Student: The target is a DUF427 domain-containing protein from Caulobacter mirabilis. Its site mixes greasy side chains with polar groups and exposed backbone. How can a minibinder cover the greasy parts without leaving the polar ones short of hydrogen bonds?

The target sequence: MGRRALRDGRFAMSQVGSRFSLSAVPGRVRVLFEGHEVADSARTLALTETGRKPVFYFPREDVQMSVLKANGHVTINADLGRAAWFTIMRDAKIVEDVAWAYDQPIGEAELIAGYVSFRPEHVEFETEGLVNPVLHVPPMDPPYAD

The starting binder, 74 residues long: QRRLSAEEREAERPFFDAVAAYMRAEGLPVPGPDDPEFERLVERMQELSDEERAAIVKAFVEAAGGPPPEETVQ

Backbone model:
Amino acid sequence: MGRRALRDGRFAMSQVGSRFSLSAVPGRVRVLFEGHEVADSARTLALTETGRKPVFYFPREDVQMSVLKANGHVTINADLGRAAWFTIMRDAKIVEDVAWAYDQPIGEAELIAGYVSFRPEHVEFETEGLVNPVLHVPPMDPPYAD
Amino acid sequence: QRRLSAEEREAERPFFDAVAAYMRAEGLPVPGPDDPEFERLVERMQELSDEERAAIVKAFVEAAGGPPPEETVQ
């Protein structure tokens, strides 16, 4: 009963289905559509599958939902559940299926219930350069350069 | 270089999780807690300056943009 339904994404890397893991993104992430901010969150989650680019999920309260309109398109993933899709209308631009959300995800994906993600070809992601002020580590070379 | 306490490790969890997620996205093995490489990885991450940590987070964010999860056949 306690923590299973109320995982808030803090401090956890969770296995989701057989193929995904879910982890917090430290710091602040902004999403820009044609230069205009459509999301800004310090509570971004990353859904990661081995060998594939991370997919970022943003809490709805941190997304400018007023520019997104659910368009009736639905897709289904066996590990995550049903996704609803959104069209964005801004500055006389209409882009269908720019964003999606799993409103009733299955299993461990419950942590992203109601979160919104964006197709990368239509937005830019920025970090504000924020460093989590409670984190402090000594210098080293970046360990993960290819 | 010294081991962090359990409380200090918990405070650094978000950054460690982001690094692990980035490694996984690059197809690199992420050491589990029983792997000797785990402690070495944690120690290296604990040595990063604030600027180096920001650069790693920026690289992780710039690596973002995977496609929506594939639709499965019903």

Tutor: We can compare each mutant with its parent, the best design up to that point. Every verdict on binding, like every structure, is computed rather than measured. At the start, the binder meets the target through its first and third helices and an extended tail.

Student: What happens with valine in place of Pro14, in the binder's first helix?

Tutor: Predicted affinity increases greatly, and this mutant becomes the parent. Proline only grazes the target's Ala24 and Pro26, whereas valine rests against both as the pose shifts. The gain probably reflects better nonpolar contact, and perhaps a steadier helix, since valine has the backbone NH that proline lacks.

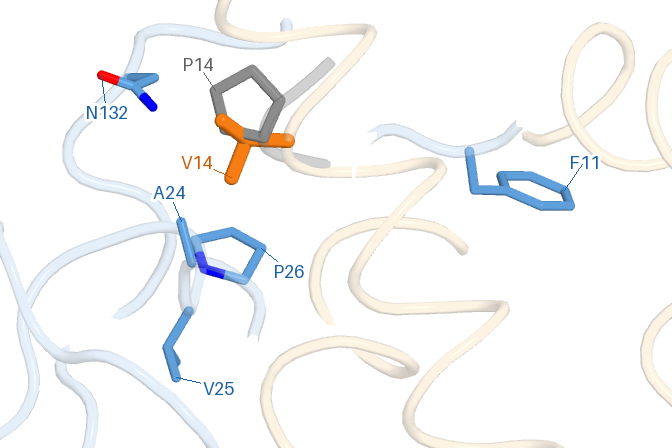
Valine (orange) in place of Pro14 (gray), with target residues including Ala24 and Pro26 in blue. These views use one predicted model apiece and draw its polar contacts as dashes; the text counts only contacts that most of the models share.

Student: And alanine in place of Val61, in the third helix?

Tutor: That mutant is predicted to bind far worse. Valine nestles among the target's Val29, Phe56, Phe125 and Thr127, while alanine yields no reliable pose. A lone methyl group probably underfills this largely hydrophobic patch.

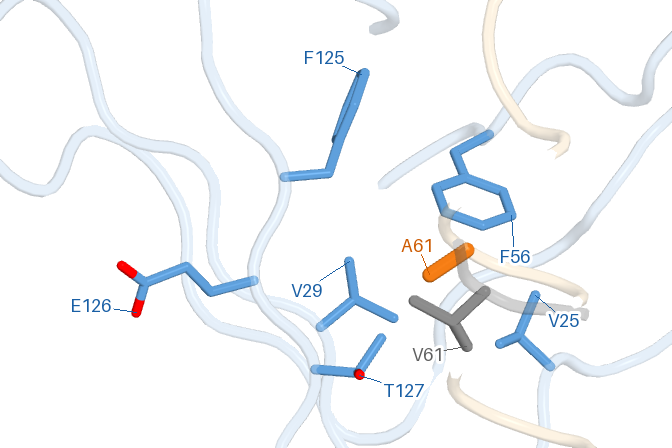
Alanine in place of Val61, with target Val29, Phe56 and Phe125.

Student: What about asparagine in place of Arg24, in the first helix?

Tutor: The modelled interface deteriorates. Arginine lies along the target's Met13, Glu49 and Thr50. Asparagine hydrogen-bonds to Thr50, touches Thr48 and keeps the backbone bond to Gly51, but gives up Met13 and Glu49. Even a new salt bridge from binder Glu70 to target Arg52 does not appear to compensate.

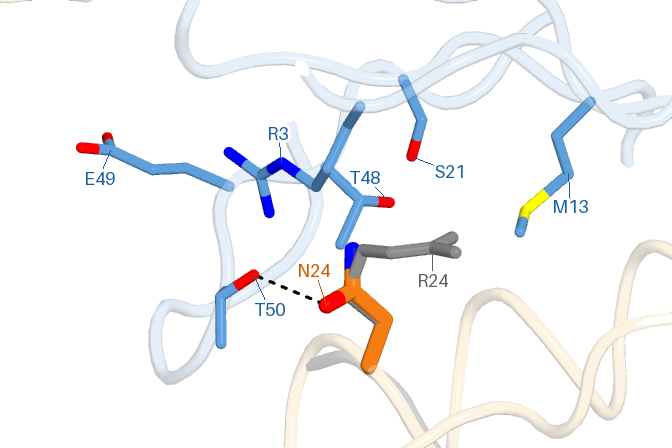
Asparagine in place of Arg24, with target Met13, Glu49 and Thr50.

Student: Next door, how does phenylalanine in place of Ala25 fare?

Tutor: By the model, it is much less likely to bind. Alanine touches target Pro54 and makes a backbone hydrogen bond with Arg52. The ring spreads over Arg52, Lys53 and Pro54, and the backbone bond moves to Gly51. Contacts with target Leu6, Phe11 and Ala12 disappear, suggesting that the bulk levers the binder out of position.

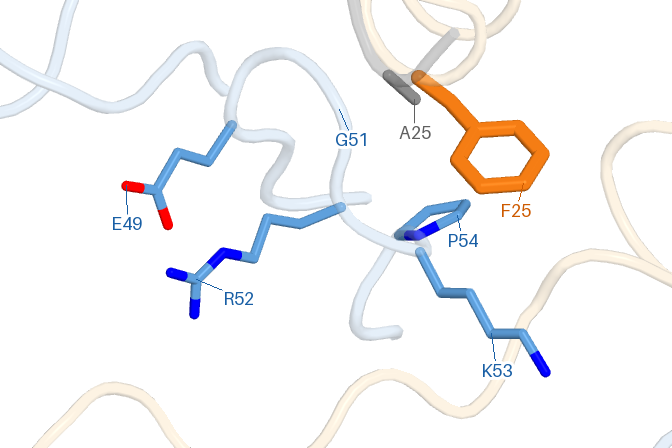
Phenylalanine in place of Ala25, with target Arg52, Lys53 and Pro54.

Student: And serine in place of Ala25?

Tutor: This mutant is predicted to bind better, so the parent now carries Val14 and Ser25. Serine keeps the backbone bond with target Arg52 but no longer leans on Pro54. In the adjusted pose, binder Phe60 trades target Val25 for Thr48, while binder Pro67 and Pro68 reach target Trp85 and Leu80. A small polar residue may suit this charged loop and let other parts settle.

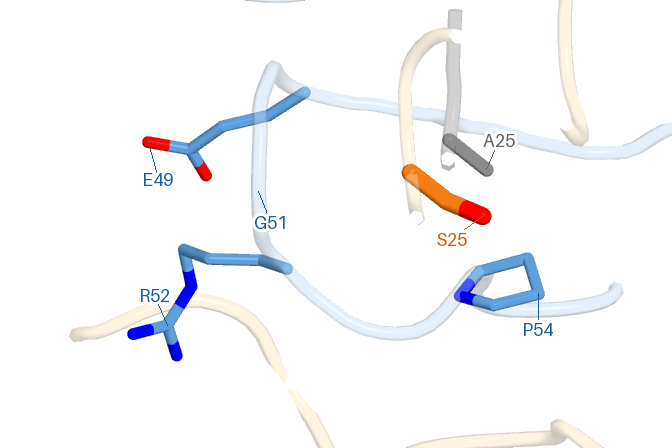
Serine in place of Ala25, with target Arg52 and Pro54.

Student: What does asparagine in place of Asp17 do, earlier in that helix?

Tutor: Predicted affinity is essentially unchanged, and the parent stays. Aspartate contacts the target's Ala12 and Met13, and asparagine contacts Phe11 instead. The negative charge seems dispensable beside these nonpolar residues.

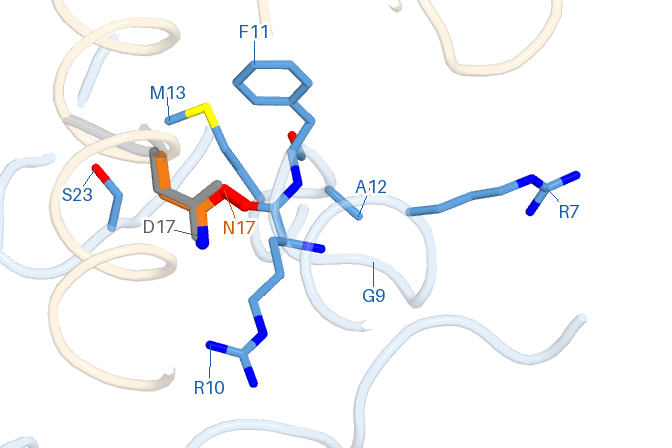
Asparagine in place of Asp17, with target Phe11, Ala12 and Met13.

Student: How about arginine in place of Lys58, in the third helix?

Tutor: Predicted affinity decreases. Both residues are positive and both touch target Thr127, so the local contact does not explain it. The pose moves, however, separating binder Arg24 from target Glu49 and Thr50, and binder Phe60 from target Thr48.

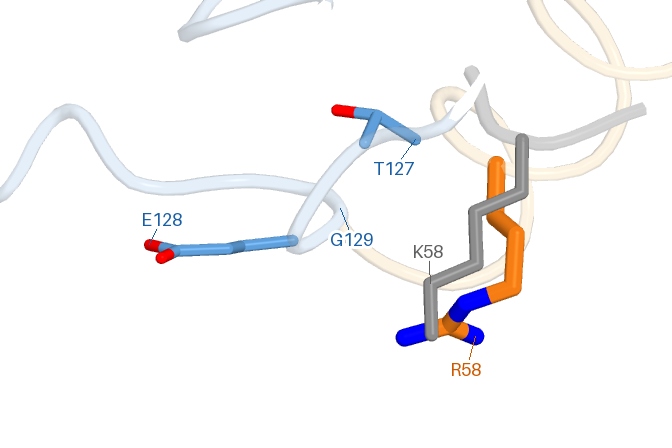
Arginine in place of Lys58, with target Thr127 and Glu128.

Student: Back in the first helix, what of tyrosine in place of Ser25?

Tutor: The modelled interface deteriorates sharply. Tyrosine covers the target's Arg52, Lys53 and Pro54, but serine's backbone bond to Arg52 is gone, and binder Ala54 and Val57 leave target Gly129. As with phenylalanine, the ring seems too large to fit without displacing the binder.

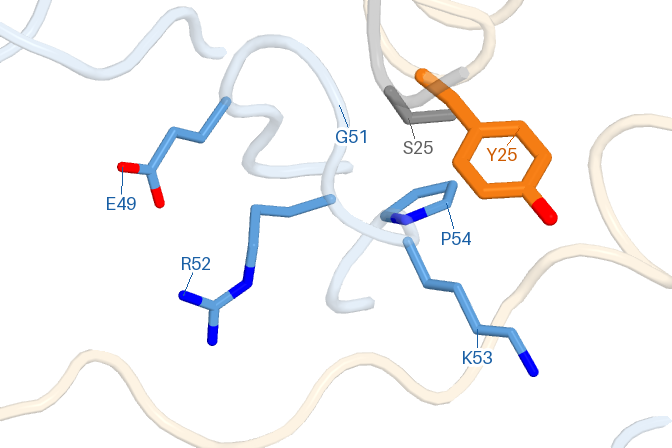
Tyrosine in place of Ser25, with target Arg52, Lys53 and Pro54.

Student: What follows from tryptophan in place of Glu12, in the same helix?

Tutor: The mutant is predicted to bind worse. Glutamate has no lasting contact, while tryptophan reaches the target's Pro26, Leu130 and Pro133. But the binder shifts, and its Val14 loses target Ala24 and Pro26. The new packing may cost more than it supplies.

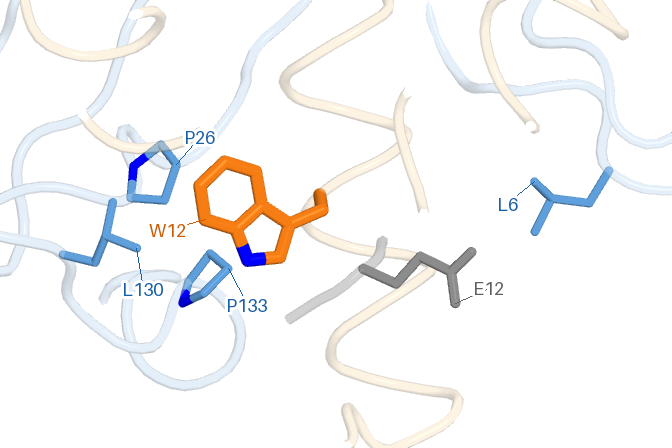
Tryptophan in place of Glu12, with target Pro26, Leu130 and Pro133.

Student: And phenylalanine in place of Gly65, in the loop after the third helix?

Tutor: Binding becomes far less likely, by the model. Glycine makes a backbone hydrogen bond with target Pro54, and the mutant cannot be placed with confidence. That close approach may require glycine's small size or its unusual backbone freedom.

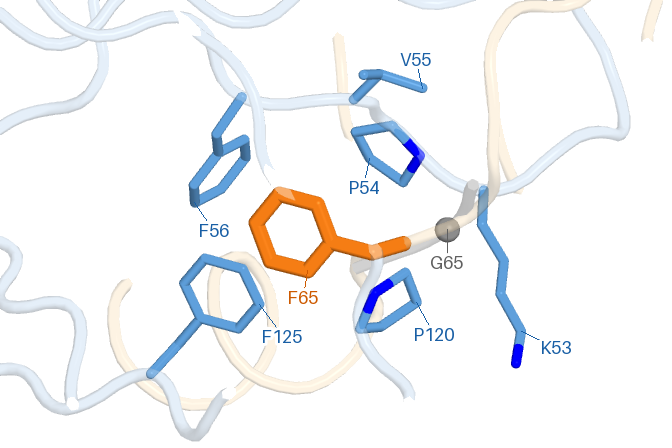
Phenylalanine in place of Gly65, with target Pro54, Val55 and Phe56.

Student: How does serine in place of Arg24 compare with the parent?

Tutor: Predicted affinity decreases. In this parent, arginine hydrogen-bonds to target Thr48 and lies against Glu49 and Thr50. Serine bonds to Thr50 and retains the backbone bond with Gly51, but loses the packing. Together with asparagine, this suggests that a short polar group cannot replace arginine's reach or charge.

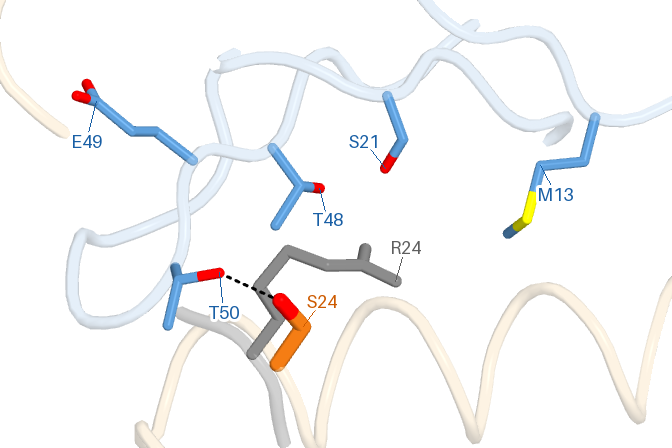
Serine in place of Arg24, with target Thr48, Glu49 and Thr50.

Student: What about tryptophan in place of Val61, in the third helix?

Tutor: It is predicted to bind much worse. Valine sits against the target's Val29, Phe125 and Thr127, whereas tryptophan lands on a different set, including Val25, Pro26 and Pro54. Binder Val14, Asp17 and Ala18 lose contacts too. The indole presumably cannot fit where valine does.

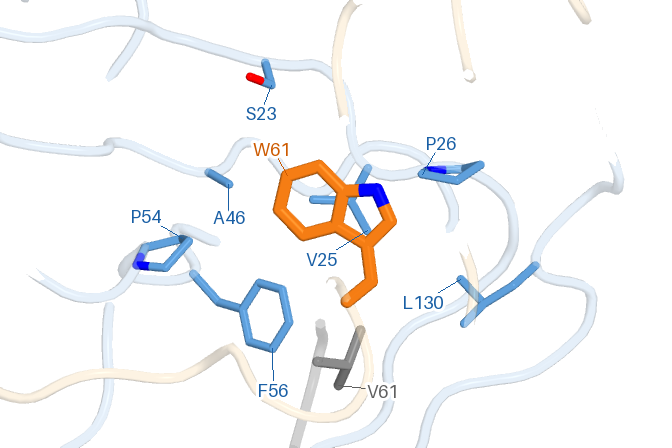
Tryptophan in place of Val61, with target Val25, Pro26 and Pro54.

Student: And threonine in place of Ala21, in the first helix?

Tutor: Predicted affinity decreases steeply. Threonine keeps alanine's contact with target Thr48 and adds a hydrogen bond to Ser23, yet binder Arg24 comes away from target Glu49 and Thr50. The branched side chain may crowd a tight spot, and it is also less favorable in a helix.

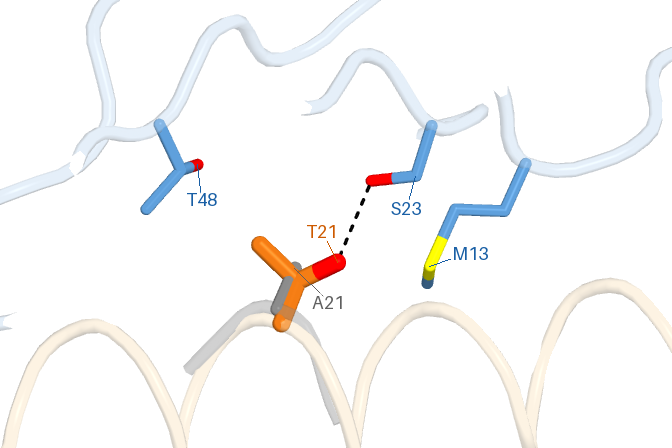
Threonine in place of Ala21, with target Ser23 and Thr48.

Student: In the second helix, what does serine in place of Phe38 do?

Tutor: By the model, this mutant is far less likely to bind. Phenylalanine has no persistent contact with the target, yet serine leaves no dependable pose. Interface contacts cannot account for that; perhaps the ring supports the binder's own fold.

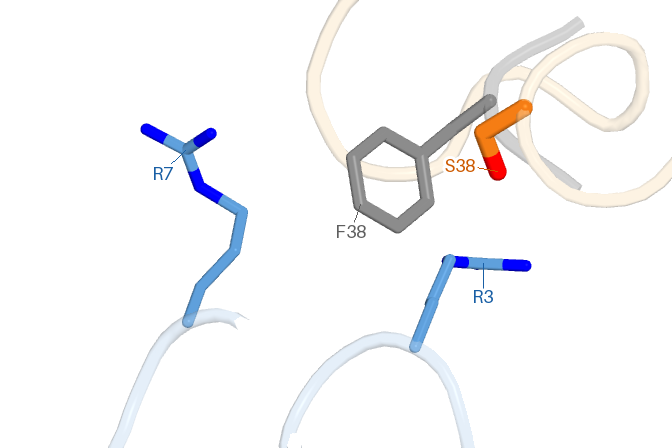
Serine in place of Phe38, overlaid on the parent's pose, with target Arg3 and Arg7.

Student: And leucine in place of Asp34, in the loop before that helix?

Tutor: Predicted binding is far worse. Aspartate holds no steady target contact, and the mutant's placement is uncertain, so the cause is unclear. It might stabilize the loop, or offer a distant attraction to the target's Arg3 and Arg4.

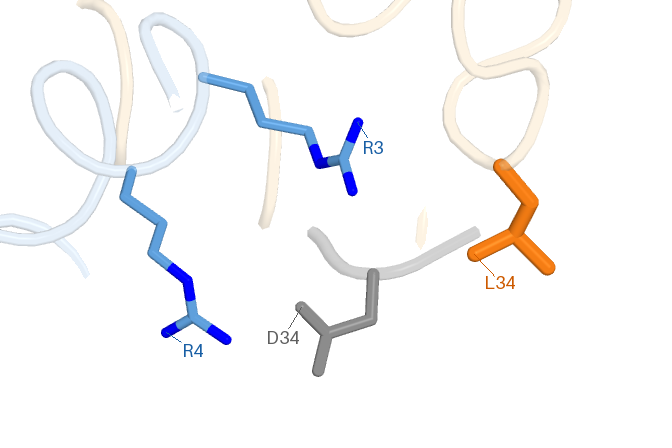
Leucine in place of Asp34, overlaid on the parent's pose, with target Arg3 and Arg4.

Student: What happens with methionine in place of Arg53, in the third helix?

Tutor: The modelled interface deteriorates greatly. Arginine only brushes the target's Gly129 and Val131, and methionine finds no stable partner. Elsewhere, binder Arg24, Phe60 and Pro67 lose target Glu49, Thr48 and Trp85, respectively, so the effect may be indirect.

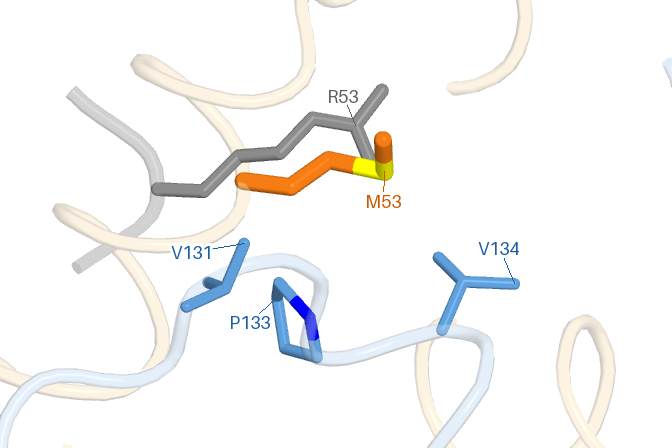
Methionine in place of Arg53, with target Val131, Pro133 and Val134.

Student: How about histidine in place of Phe16, in the first helix?

Tutor: It is predicted to bind about as well as the parent, which is kept. Neither ring engages the target consistently, which may be why the added polarity matters little.

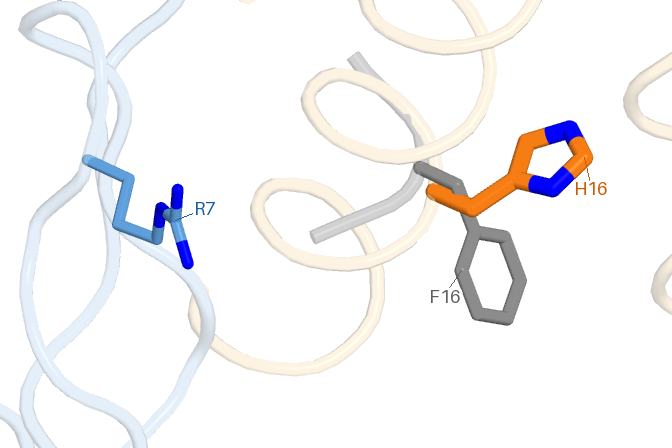
Histidine in place of Phe16, with target Arg7.

Student: And leucine in place of Val61?

Tutor: The model makes it less likely to bind. Leucine keeps target Thr127 but loses Val29 and Phe125, and nearby binder Lys58 and Phe60 each shed a contact. Since leucine is also hydrophobic, valine's compact shape seems to be what this patch accommodates.

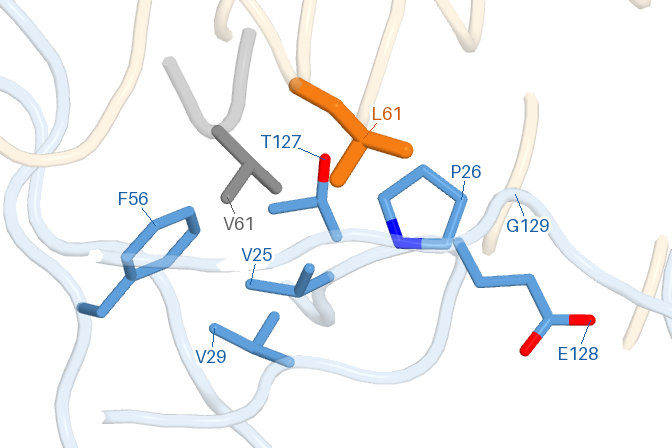
Leucine in place of Val61, with target Val29, Phe56 and Thr127.

Student: What of valine in place of Glu8, early in the first helix?

Tutor: There is a large decrease in predicted affinity. Glutamate just skims target Pro133 and valine makes no regular contact, too small a difference to explain the result. Valine may weaken the helix. As the pose shifts, binder Phe60 loses target Thr48, and binder Pro67 loses target Trp85 and Trp100.

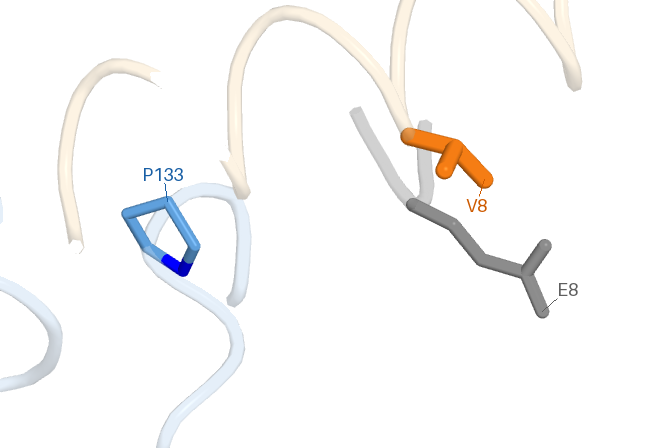
Valine in place of Glu8, with target Pro133.

Student: Which design comes out best overall?

Tutor: The one with two mutations, valine in place of Pro14 and serine in place of Ala25. It is predicted to bind far better than the start, and its interface is modelled with confidence.

Its sequence: QRRLSAEEREAERVFFDAVAAYMRSEGLPVPGPDDPEFERLVERMQELSDEERAAIVKAFVEAAGGPPPEETVQ

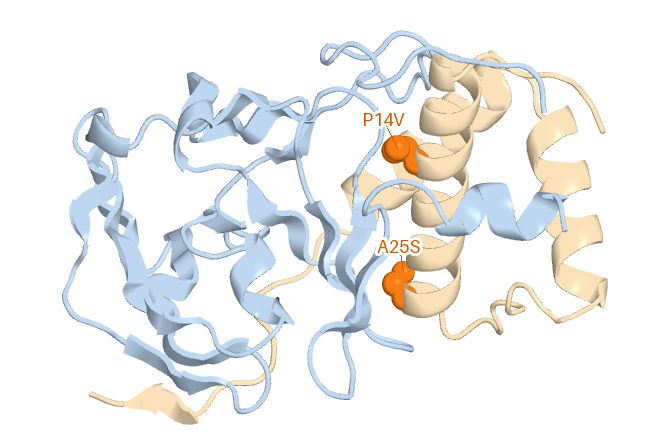
The whole final complex, with the target pale blue, the binder pale orange, and the changed side chains, Val14 and Ser25, as orange spheres.

Student: So what does this target want from a binder?

Tutor: The predictions favor closely fitted nonpolar side chains: binder Val14 against target Ala24 and Pro26, and binder Val61 against target Val29, Phe125 and Thr127. Binder Phe60 lies across target Ala46, Thr48, Pro54 and Phe56, and the tail's prolines cover target Leu80, Trp85 and Trp100, though no mutation tests these directly.

Along the target's stretch from Thr48 to Pro54, they favor a long arginine at binder position 24 and small residues elsewhere: alanine at 21, serine at 25 and glycine at 65. Positions 24, 25 and 65 all hydrogen-bond backbone to backbone with the target.

They disfavor aromatic rings at binder positions 25 and 65, tryptophan at 12, arginine at 58, and either shrinking or enlarging Val61. They also favor keeping the binder's Glu8, Asp34, Phe38 and Arg53, despite how little these touch the target. In these models, a new contact is seldom worth having if it pulls the binder off the patches it already holds.